Engineer: The surface our starting nanobody covers is mainly one face of a helix, where leucines and an isoleucine lie among lysine, glutamine and asparagine side chains. It belongs to the addiction module toxin RelE from Bacteroidota.

Target: MSFKITTLPNFDRELKALAKKYPSIKLDLLQLINSLSDDPFQGDGLGKDCYKVRMKISSKGKGKSGGSRVITCVKVINEQITLISIYDKSEQADIADKLLQQLLKDAGLL

Starting nanobody: EVQLVESGGGLVQPGRSLTLSCAASGFDIRGSISGWYRQAPGKQRELVAAIEGDGTNYADSVKGRFTISRDNAKNSIYLQMNSLRPEDTALYYCAIYKNDWGFGLGNDDYAYWGQGTQVTVSS

This is the structural model for those sequences.
Amino acid sequence: MSFKITTLPNFDRELKALAKKYPSIKLDLLQLINSLSDDPFQGDGLGKDCYKVRMKISSKGKGKSGGSRVITCVKVINEQITLISIYDKSEQADIADKLLQQLLKDAGLL
Amino acid sequence: EVQLVESGGGLVQPGRSLTLSCAASGFDIRGSISGWYRQAPGKQRELVAAIEGDGTNYADSVKGRFTISRDNAKNSIYLQMNSLRPEDTALYYCAIYKNDWGFGLGNDDYAYWGQGTQVTVSS
């Protein structure tokens, strides 16, 4: 069973903003995407088929670990993983439930 | 017109080495993410290695054995494959992500792809 990776417009916008701050983030994300093919359910469960996945930002200052969070939605029936949101942990601890619900509803993932 | 031409594949014995090449035309690779993917029969295509600027990234299954590199003067990327194993048998594709990748990094429609070069590792 193989999972396809897609993104939402919200994710793309957030990734673009982080890429301006952190030059490594695109390669860091490619590594995570490859890992998700082998382990689609990684991270902390948030309900609604969603997970919060820790992703290191390699270009973020030395001695810092973690660094970003990627919110995924895994639809097993569709063999699809949708990247919902990405954020810098130092700027944001969690995604707000209200925002997550709206993003899922707008994407037809509820 | 963007074209990616892979070469360097072949049949080799386990433990041997190959170098794959991907020559790009119609697109300057310097500002983009470039990568090598492979697809074995009946399996999903998987990322093997990627390069952007001086940064590189590898699948766990190839770390320490494969090296991705880029030659900007030749507008080409390479994959040096050492200590080849039967499990490395696959069709190898190069991919170069378009500059506007921010909304499609995991989406094949936002990359240019070659036709692939076969690598077969067998006794």
């Amino acid at each position: 069973m193989s999972f396809k990776i897609t993104t939402l417009p919200n994710f793309d916008r957030e990734l673009k903003a982080l890429a301006k701050k952190y030059p490594s983030i695109k390669l860091d994300l490619l590594q995570l995407i490859n890992s998700l093919s082998d382990d689609p359910f990684q991270g902390d469960g948030l309900g609604k088929d969603c997970y919060k996945v820790r992703m290191k930002i390699s270009s973020k200052g030395k001695g810092k670990s973690g660094g970003s969070r990627v919110i995924t939605c895994v639809k097993v029936i569709n063999e699809q993983i949708t990247l919902i949101s990405i954020y810098d942990k130092s700027e944001q601890a969690d995604i707000a439930d209200k925002l997550l619900q709206q993003l899922l509803k707008d994407a037809g993932l509820l | 017109e963007v074209q990616l031409v892979e070469s360097g594949g072949g049949l080799v014995q386990p433990g041997r080495s190959l170098t794959l090449s991907c020559a790009a035309s119609g697109f300057d690779i310097r500002g983009s993410i470039s990568g090598w993917y492979r697809q074995a029969p009946g399996k999903q295509r998987e990322l093997v290695a990627a390069i952007e600027g001086d940064g590189t990234n590898y699948a766990d299954s190839v770390k320490g054995r494969f090296t991705i590199s880029r030659d900007n003067a030749k507008n080409s990327i390479y994959l040096q494959m050492n200590s080849l194993r039967p499990e490395d048998t696959a069709l190898y594709y190069c991919a170069i992500y378009k500059n506007d990748w921010g909304f499609g990094l995991g989406n094949d429609d936002y990359a240019y792809w070659g036709q692939g070069t076969q690598v077969t590792v067998s006794s």

Analyst: Every structure and binding effect we discuss is computed, with nothing measured. Numbering runs sequentially along each chain, without an antibody scheme. Each mutant is compared with the template, meaning the best design so far.

Engineer: What happens with I33->V in the binder's CDR1 and W101->Y in CDR3?

Analyst: Predicted affinity falls. Both original side chains rest against target K26, and smaller ones may cover it less well. The mutant cannot be placed reliably on the target, so that remains an inference.

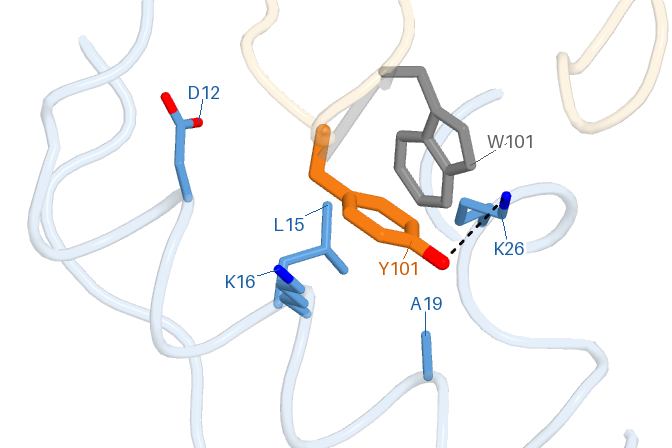
W101->Y near target K16, A19 and K26, with the old side chain gray, the new one orange and target residues blue. Throughout, dashed lines are the polar contacts of just the one model drawn; the text follows the consensus of the predictions, so the two can differ.

Engineer: And E52->V and N57->Y in CDR2, with G102->Q in CDR3?

Analyst: Predicted affinity is about level, so the template stays. V52 still touches target K26 and L27 but loses the salt bridge. Y57 trades hydrogen bonds to target L27 and Q31 for one to N34, while Q102 only grazes target T7. The binder shifts, and gains may offset losses.

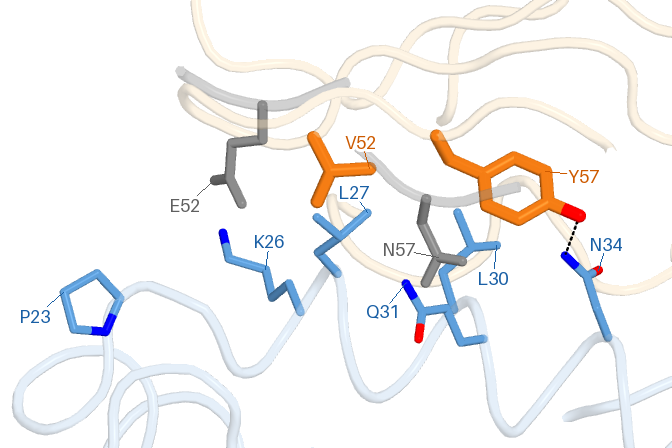
N57->Y and E52->V with target K26, L27, Q31 and N34.

Engineer: What about W101->L and L105->R, both in CDR3?

Analyst: This is a poorer predicted binder, with no dependable pose. In the template, W101 lies against target K26, and L105 against target L30 and I33. A charge may fit that greasy patch badly, though the two substitutions are not separated.

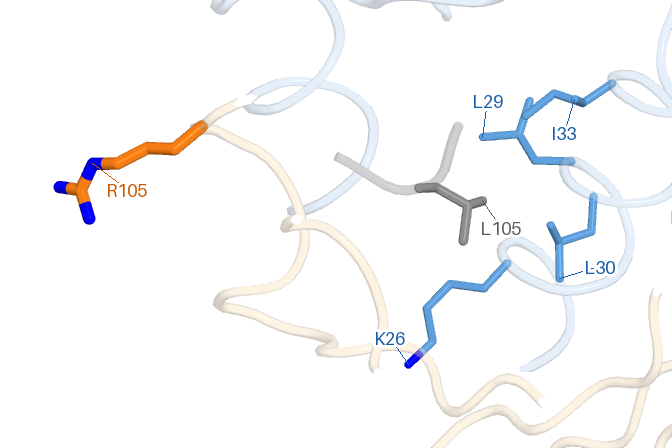
L105->R overlaid on the template's pose, near target L30 and I33.

Engineer: Suppose W101->L comes with D54->G and N57->K in CDR2?

Analyst: Predicted affinity falls sharply. Binder D54 has no stable contact to lose, but N57 hydrogen-bonds to target Q31 and the backbone of L27, and W101 covers target K26. The mutant's placement is too uncertain to show which change matters.

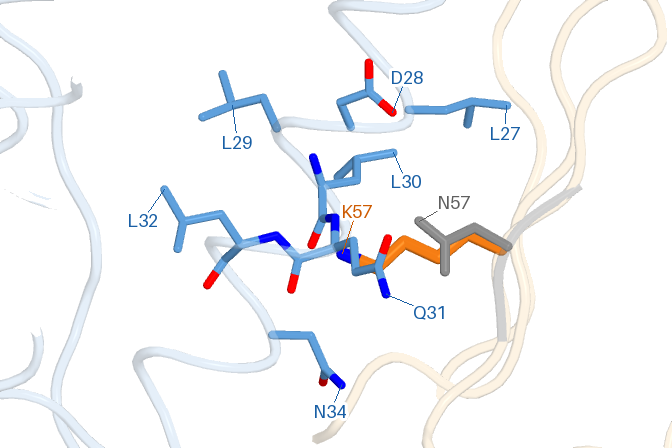
N57->K overlaid on the template's pose, near target L27, D28 and Q31.

Engineer: How do E52->D and the CDR3 substitution G106->F fare?

Analyst: Expected binding hardly changes, and neither is kept. The shorter acid preserves the salt bridge to target K26, and F106 reaches target L29, L30 and I33, where glycine made no lasting contact. However, the pose moves and binder I33 leaves target K26, perhaps cancelling the gain.

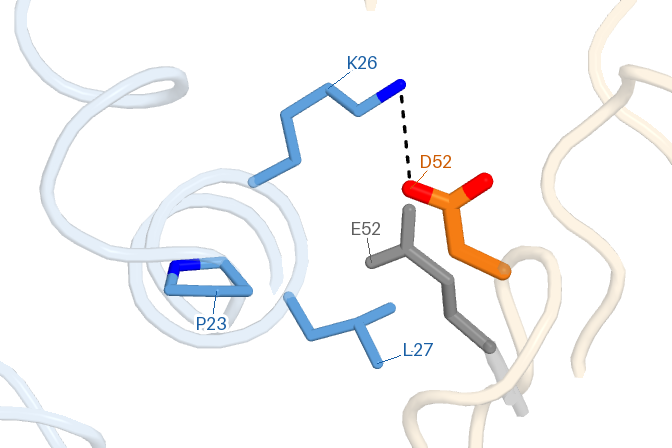
E52->D beside target P23, K26 and L27.

Engineer: What of A50->M in CDR2 with F103->R in CDR3?

Analyst: The mutant is expected to be a weaker binder. A50 only brushes target L27 and L30, and F103 has no steady partner in this template. With no trustworthy pose for the mutant, the contacts leave the drop unexplained.

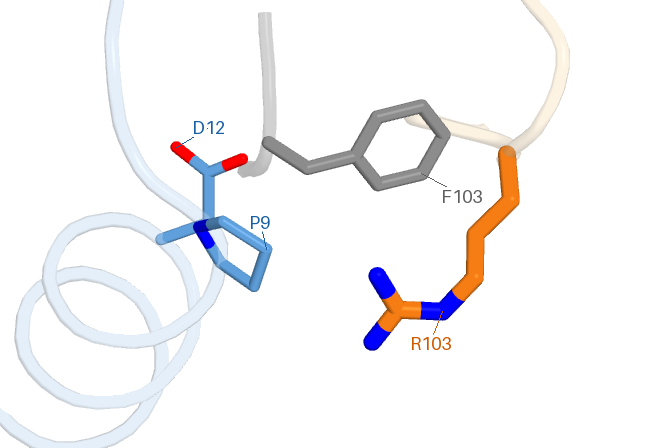
F103->R overlaid on the template's pose, near target P9 and D12.

Engineer: And N57->S, W101->Q and L105->M together?

Analyst: Predicted affinity holds roughly steady, and the template stands. S57 touches target L27 without the old hydrogen bonds, Q101 leaves target K26, and M105 keeps target L30 but not I33. Apparently none of the three original side chains is indispensable.

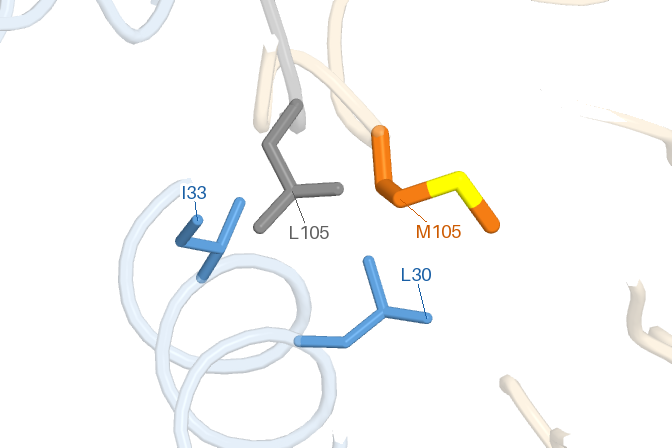
L105->M near target L30 and I33, with the template overlaid on the new pose.

Engineer: What does N57->Y do alongside G102->L?

Analyst: It makes a comparable predicted binder, which is not carried forward. Y57 rests on target Q31 but gives up asparagine's hydrogen bonds, while L102 meets target L15, which glycine only skimmed. The extra nonpolar contact may just repay the polar loss.

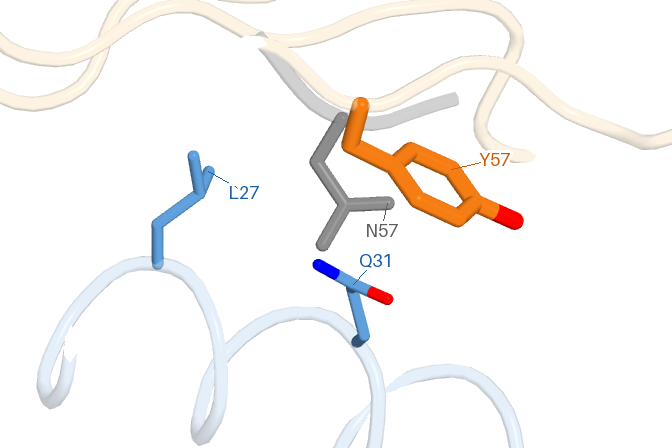
N57->Y with target L27 and Q31.

Engineer: How about binder I33->W with G104->K in CDR3?

Analyst: Much weaker binding is expected, and no clear pose emerges. Binder I33 sits against target K26, where tryptophan may be too bulky. G104 lies at the edge of target D12, but offering that acid a lysine does not rescue the pair.

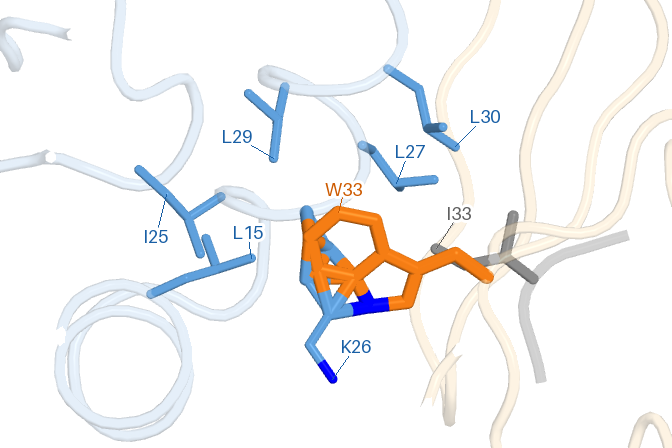
Binder I33->W among target K26, L27 and L30.

Engineer: And binder I33->D with F103->Y?

Analyst: Predicted affinity drops steeply. Aspartate might seem a partner for target K26, but it removes the nonpolar surface that isoleucine lays against that lysine. F103 has no regular contact here, and without a credible mutant pose the cause stays open.

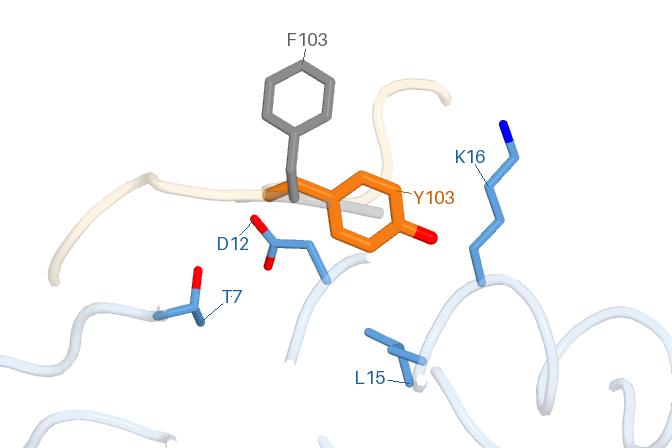
F103->Y near target T7, D12, L15 and K16.

Engineer: What comes of G104->L and G106->N?

Analyst: Predicted affinity rises, and this mutant becomes the template. The glycines offered almost no contact. Now L104 nestles against target T7, L15 and L29, while N106 hydrogen-bonds to target S37 and the backbone of F3 and I5. Leucine plausibly suits the nonpolar patch and an amide the available backbone, though neither earns sole credit. The pose also shifts, leaving binder F103 against target K26, L29, L30 and I33.

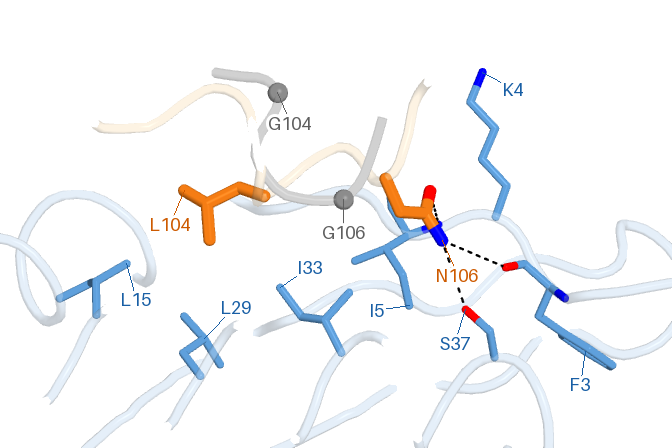
G104->L and G106->N with target F3, I5, L15, L29 and S37, the previous binder overlaid on the new pose.

Engineer: On that template, what about A59->P in CDR2 with F103->L?

Analyst: It is a poorer predicted binder. Position 59 only grazes target Q31 either way. L103 retains target K26, L29 and L30 but misses I33, suggesting that the larger ring spans this helix face better.

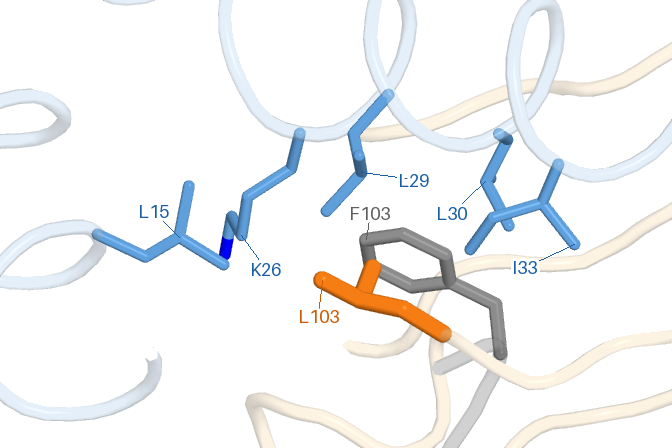
F103->L against target K26, L29, L30 and I33.

Engineer: And F103->S with L105->Y?

Analyst: Modelled affinity falls. Serine holds none of the ring's contacts, although Y105 reaches target L15 and I33, whereas leucine only skimmed I5 and T6. As the pose shifts, binder D100 loses its salt bridge to target K26, and L104 leaves target L15 and L29. The new packing seems insufficient compensation.

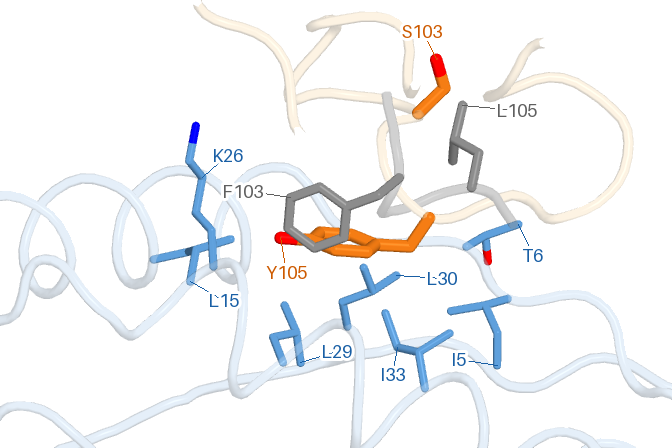
L105->Y and F103->S with target L15, K26, L29 and I33.

Engineer: What follows from I51->M in CDR2 and F103->M?

Analyst: Binding is expected to weaken. Position 51 stays at the fringe of target L27, but M103 finds no lasting contact. Binder D100 also loses target K26, and W101 loses target K16 and A19. Phenylalanine may help seat the surrounding loop.

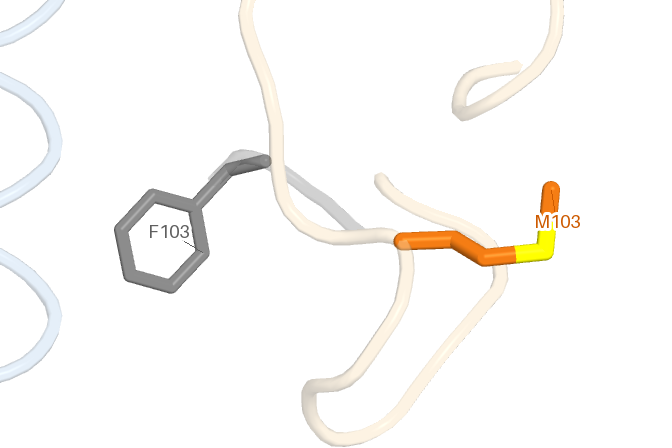
F103->M, with the template overlaid on the new pose and no target residue near enough to draw.

Engineer: How does binder I33->D behave with N106->S?

Analyst: The result is a far poorer predicted binder that cannot be placed with confidence. Binder I33 touches target L27 in this template, an unfriendly neighbor for a charge, and serine may be too short for asparagine's hydrogen bonds. Both mutants with I33->D fare badly, but neither isolates it.

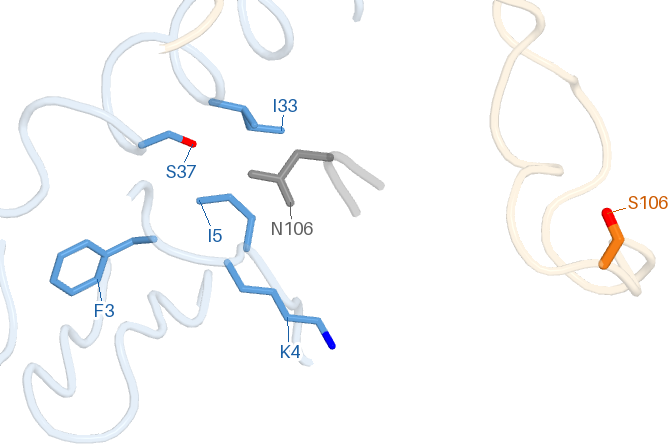
N106->S overlaid on the template's pose, near target F3, I5 and S37.

Engineer: What about A50->Y and G55->I in CDR2?

Analyst: Predicted affinity falls a long way. Both small residues lie just within reach of target L27, and A50 also brushes target L30. Two bulky replacements may crowd the helix, though there is no reliable pose to confirm it.

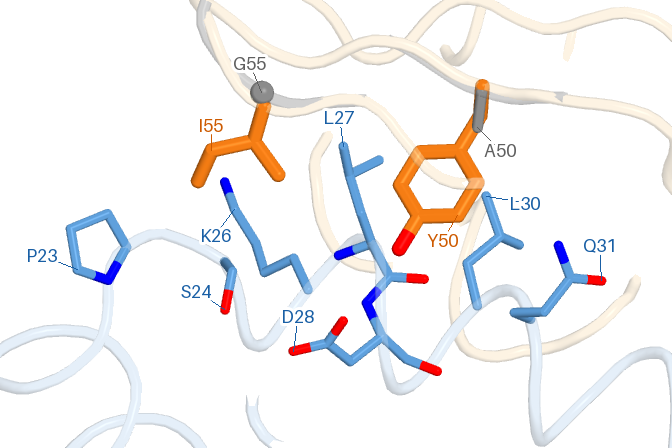
A50->Y and G55->I overlaid on the template's pose, near target P23, L27 and L30.

Engineer: And G55->V with N57->K?

Analyst: This is a better predicted binder, and both substitutions join the template. V55 covers target P23, S24 and L27, which glycine scarcely reached. K57 keeps the packing against target L27 and Q31, exchanging a hydrogen bond to Q31 for one to S58 and a salt bridge with D28. The same lysine appeared in a much poorer mutant earlier, so its companions or the pose probably matter.

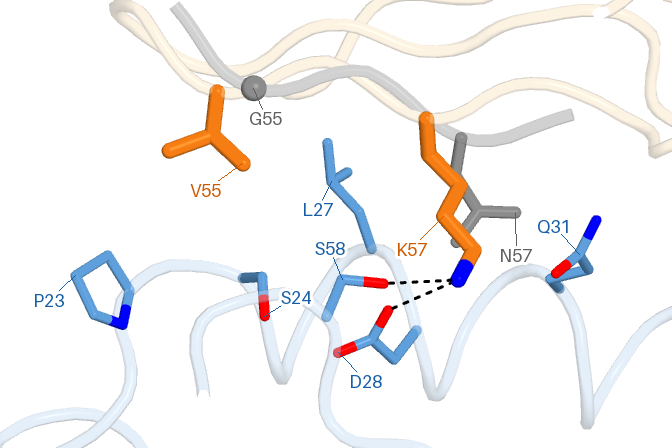
N57->K and G55->V with target P23, S24, L27, D28 and S58.

Engineer: What do W101->L and L105->R do on this template?

Analyst: Predicted affinity rises, so the pair is kept. L101 retains target K16 and swaps L15 and K26 for D12. Binder L105 was only brushing target I5, whereas R105 lies along target T6 and hydrogen-bonds to T7. Elsewhere, binder Q44 bonds to target D38, L104 gains target F11 and N106 gains target K4, while F103 loses target I33. This pair lowered predicted affinity when position 105 faced nonpolar residues, and its new polar surroundings may explain the reversal.

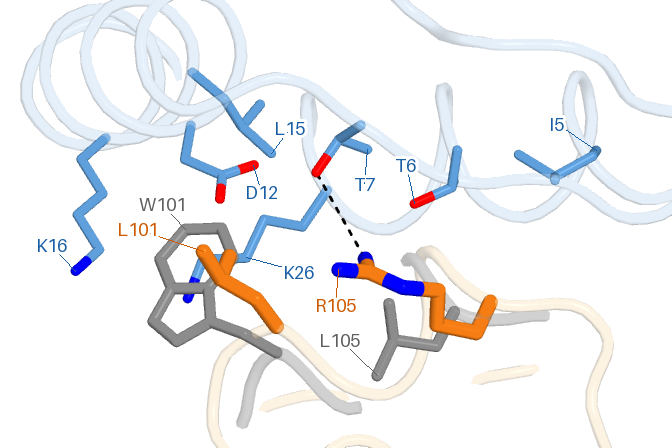
W101->L and L105->R with target T6, T7, D12 and K16.

Engineer: And S32->A in CDR1, with G102->S and Y110->S in CDR3?

Analyst: The mutant is expected to be a stronger binder and becomes the template. None of these positions steadily touches the target before or after. Binder F103 regains target I33 and Q44 loses its bond to target D38, but the contacts do not clearly explain the gain.

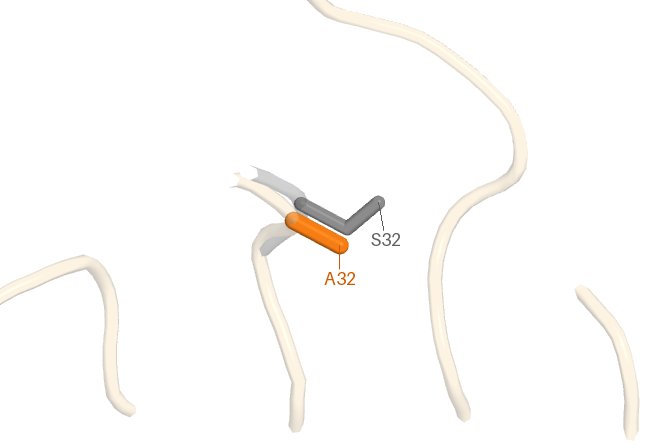
S32->A, with no target residue close enough to draw.

Engineer: Which design comes out best overall?

Analyst: That latest template, a far better predicted binder than the start, with a confidently modelled interface. It carries S32->A, G55->V, N57->K, W101->L, G102->S, G104->L, L105->R, G106->N and Y110->S.

Final nanobody: EVQLVESGGGLVQPGRSLTLSCAASGFDIRGAISGWYRQAPGKQRELVAAIEGDVTKYADSVKGRFTISRDNAKNSIYLQMNSLRPEDTALYYCAIYKNDLSFLRNNDDSAYWGQGTQVTVSS

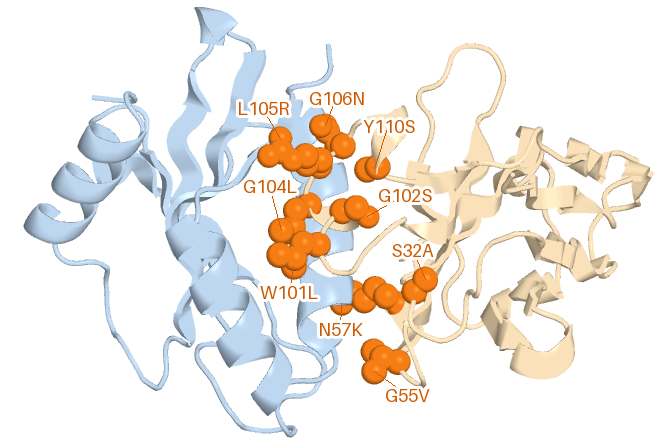
The whole final complex, with the target pale blue, the binder pale orange and side chains that differ from the start as orange spheres.

Engineer: So what does this target want from a binder?

Analyst: The predictions favor a nonpolar center with matched polar edges. In CDR3, that means phenylalanine at 103 across target K26, L29, L30 and I33, leucine at 104 against target F11, L15 and L29, and asparagine at 106 bonding to the backbone of target F3 and I5. Modest nonpolar side chains at binder 33, 50 and 55 surround target L27, while binder L47 and Y97 cover target L30. Acids at binder 52 and 100 pair with target K26, and lysine at 57 pairs with target D28.

They disfavor replacing F103, putting charge or great bulk at binder 33, and placing bulky residues at 50 and 55 together, although all these lessons come from combined substitutions. At binder 105, they favor arginine only once the loop faces target T6 and T7, so a substitution is best judged in the pose it will occupy.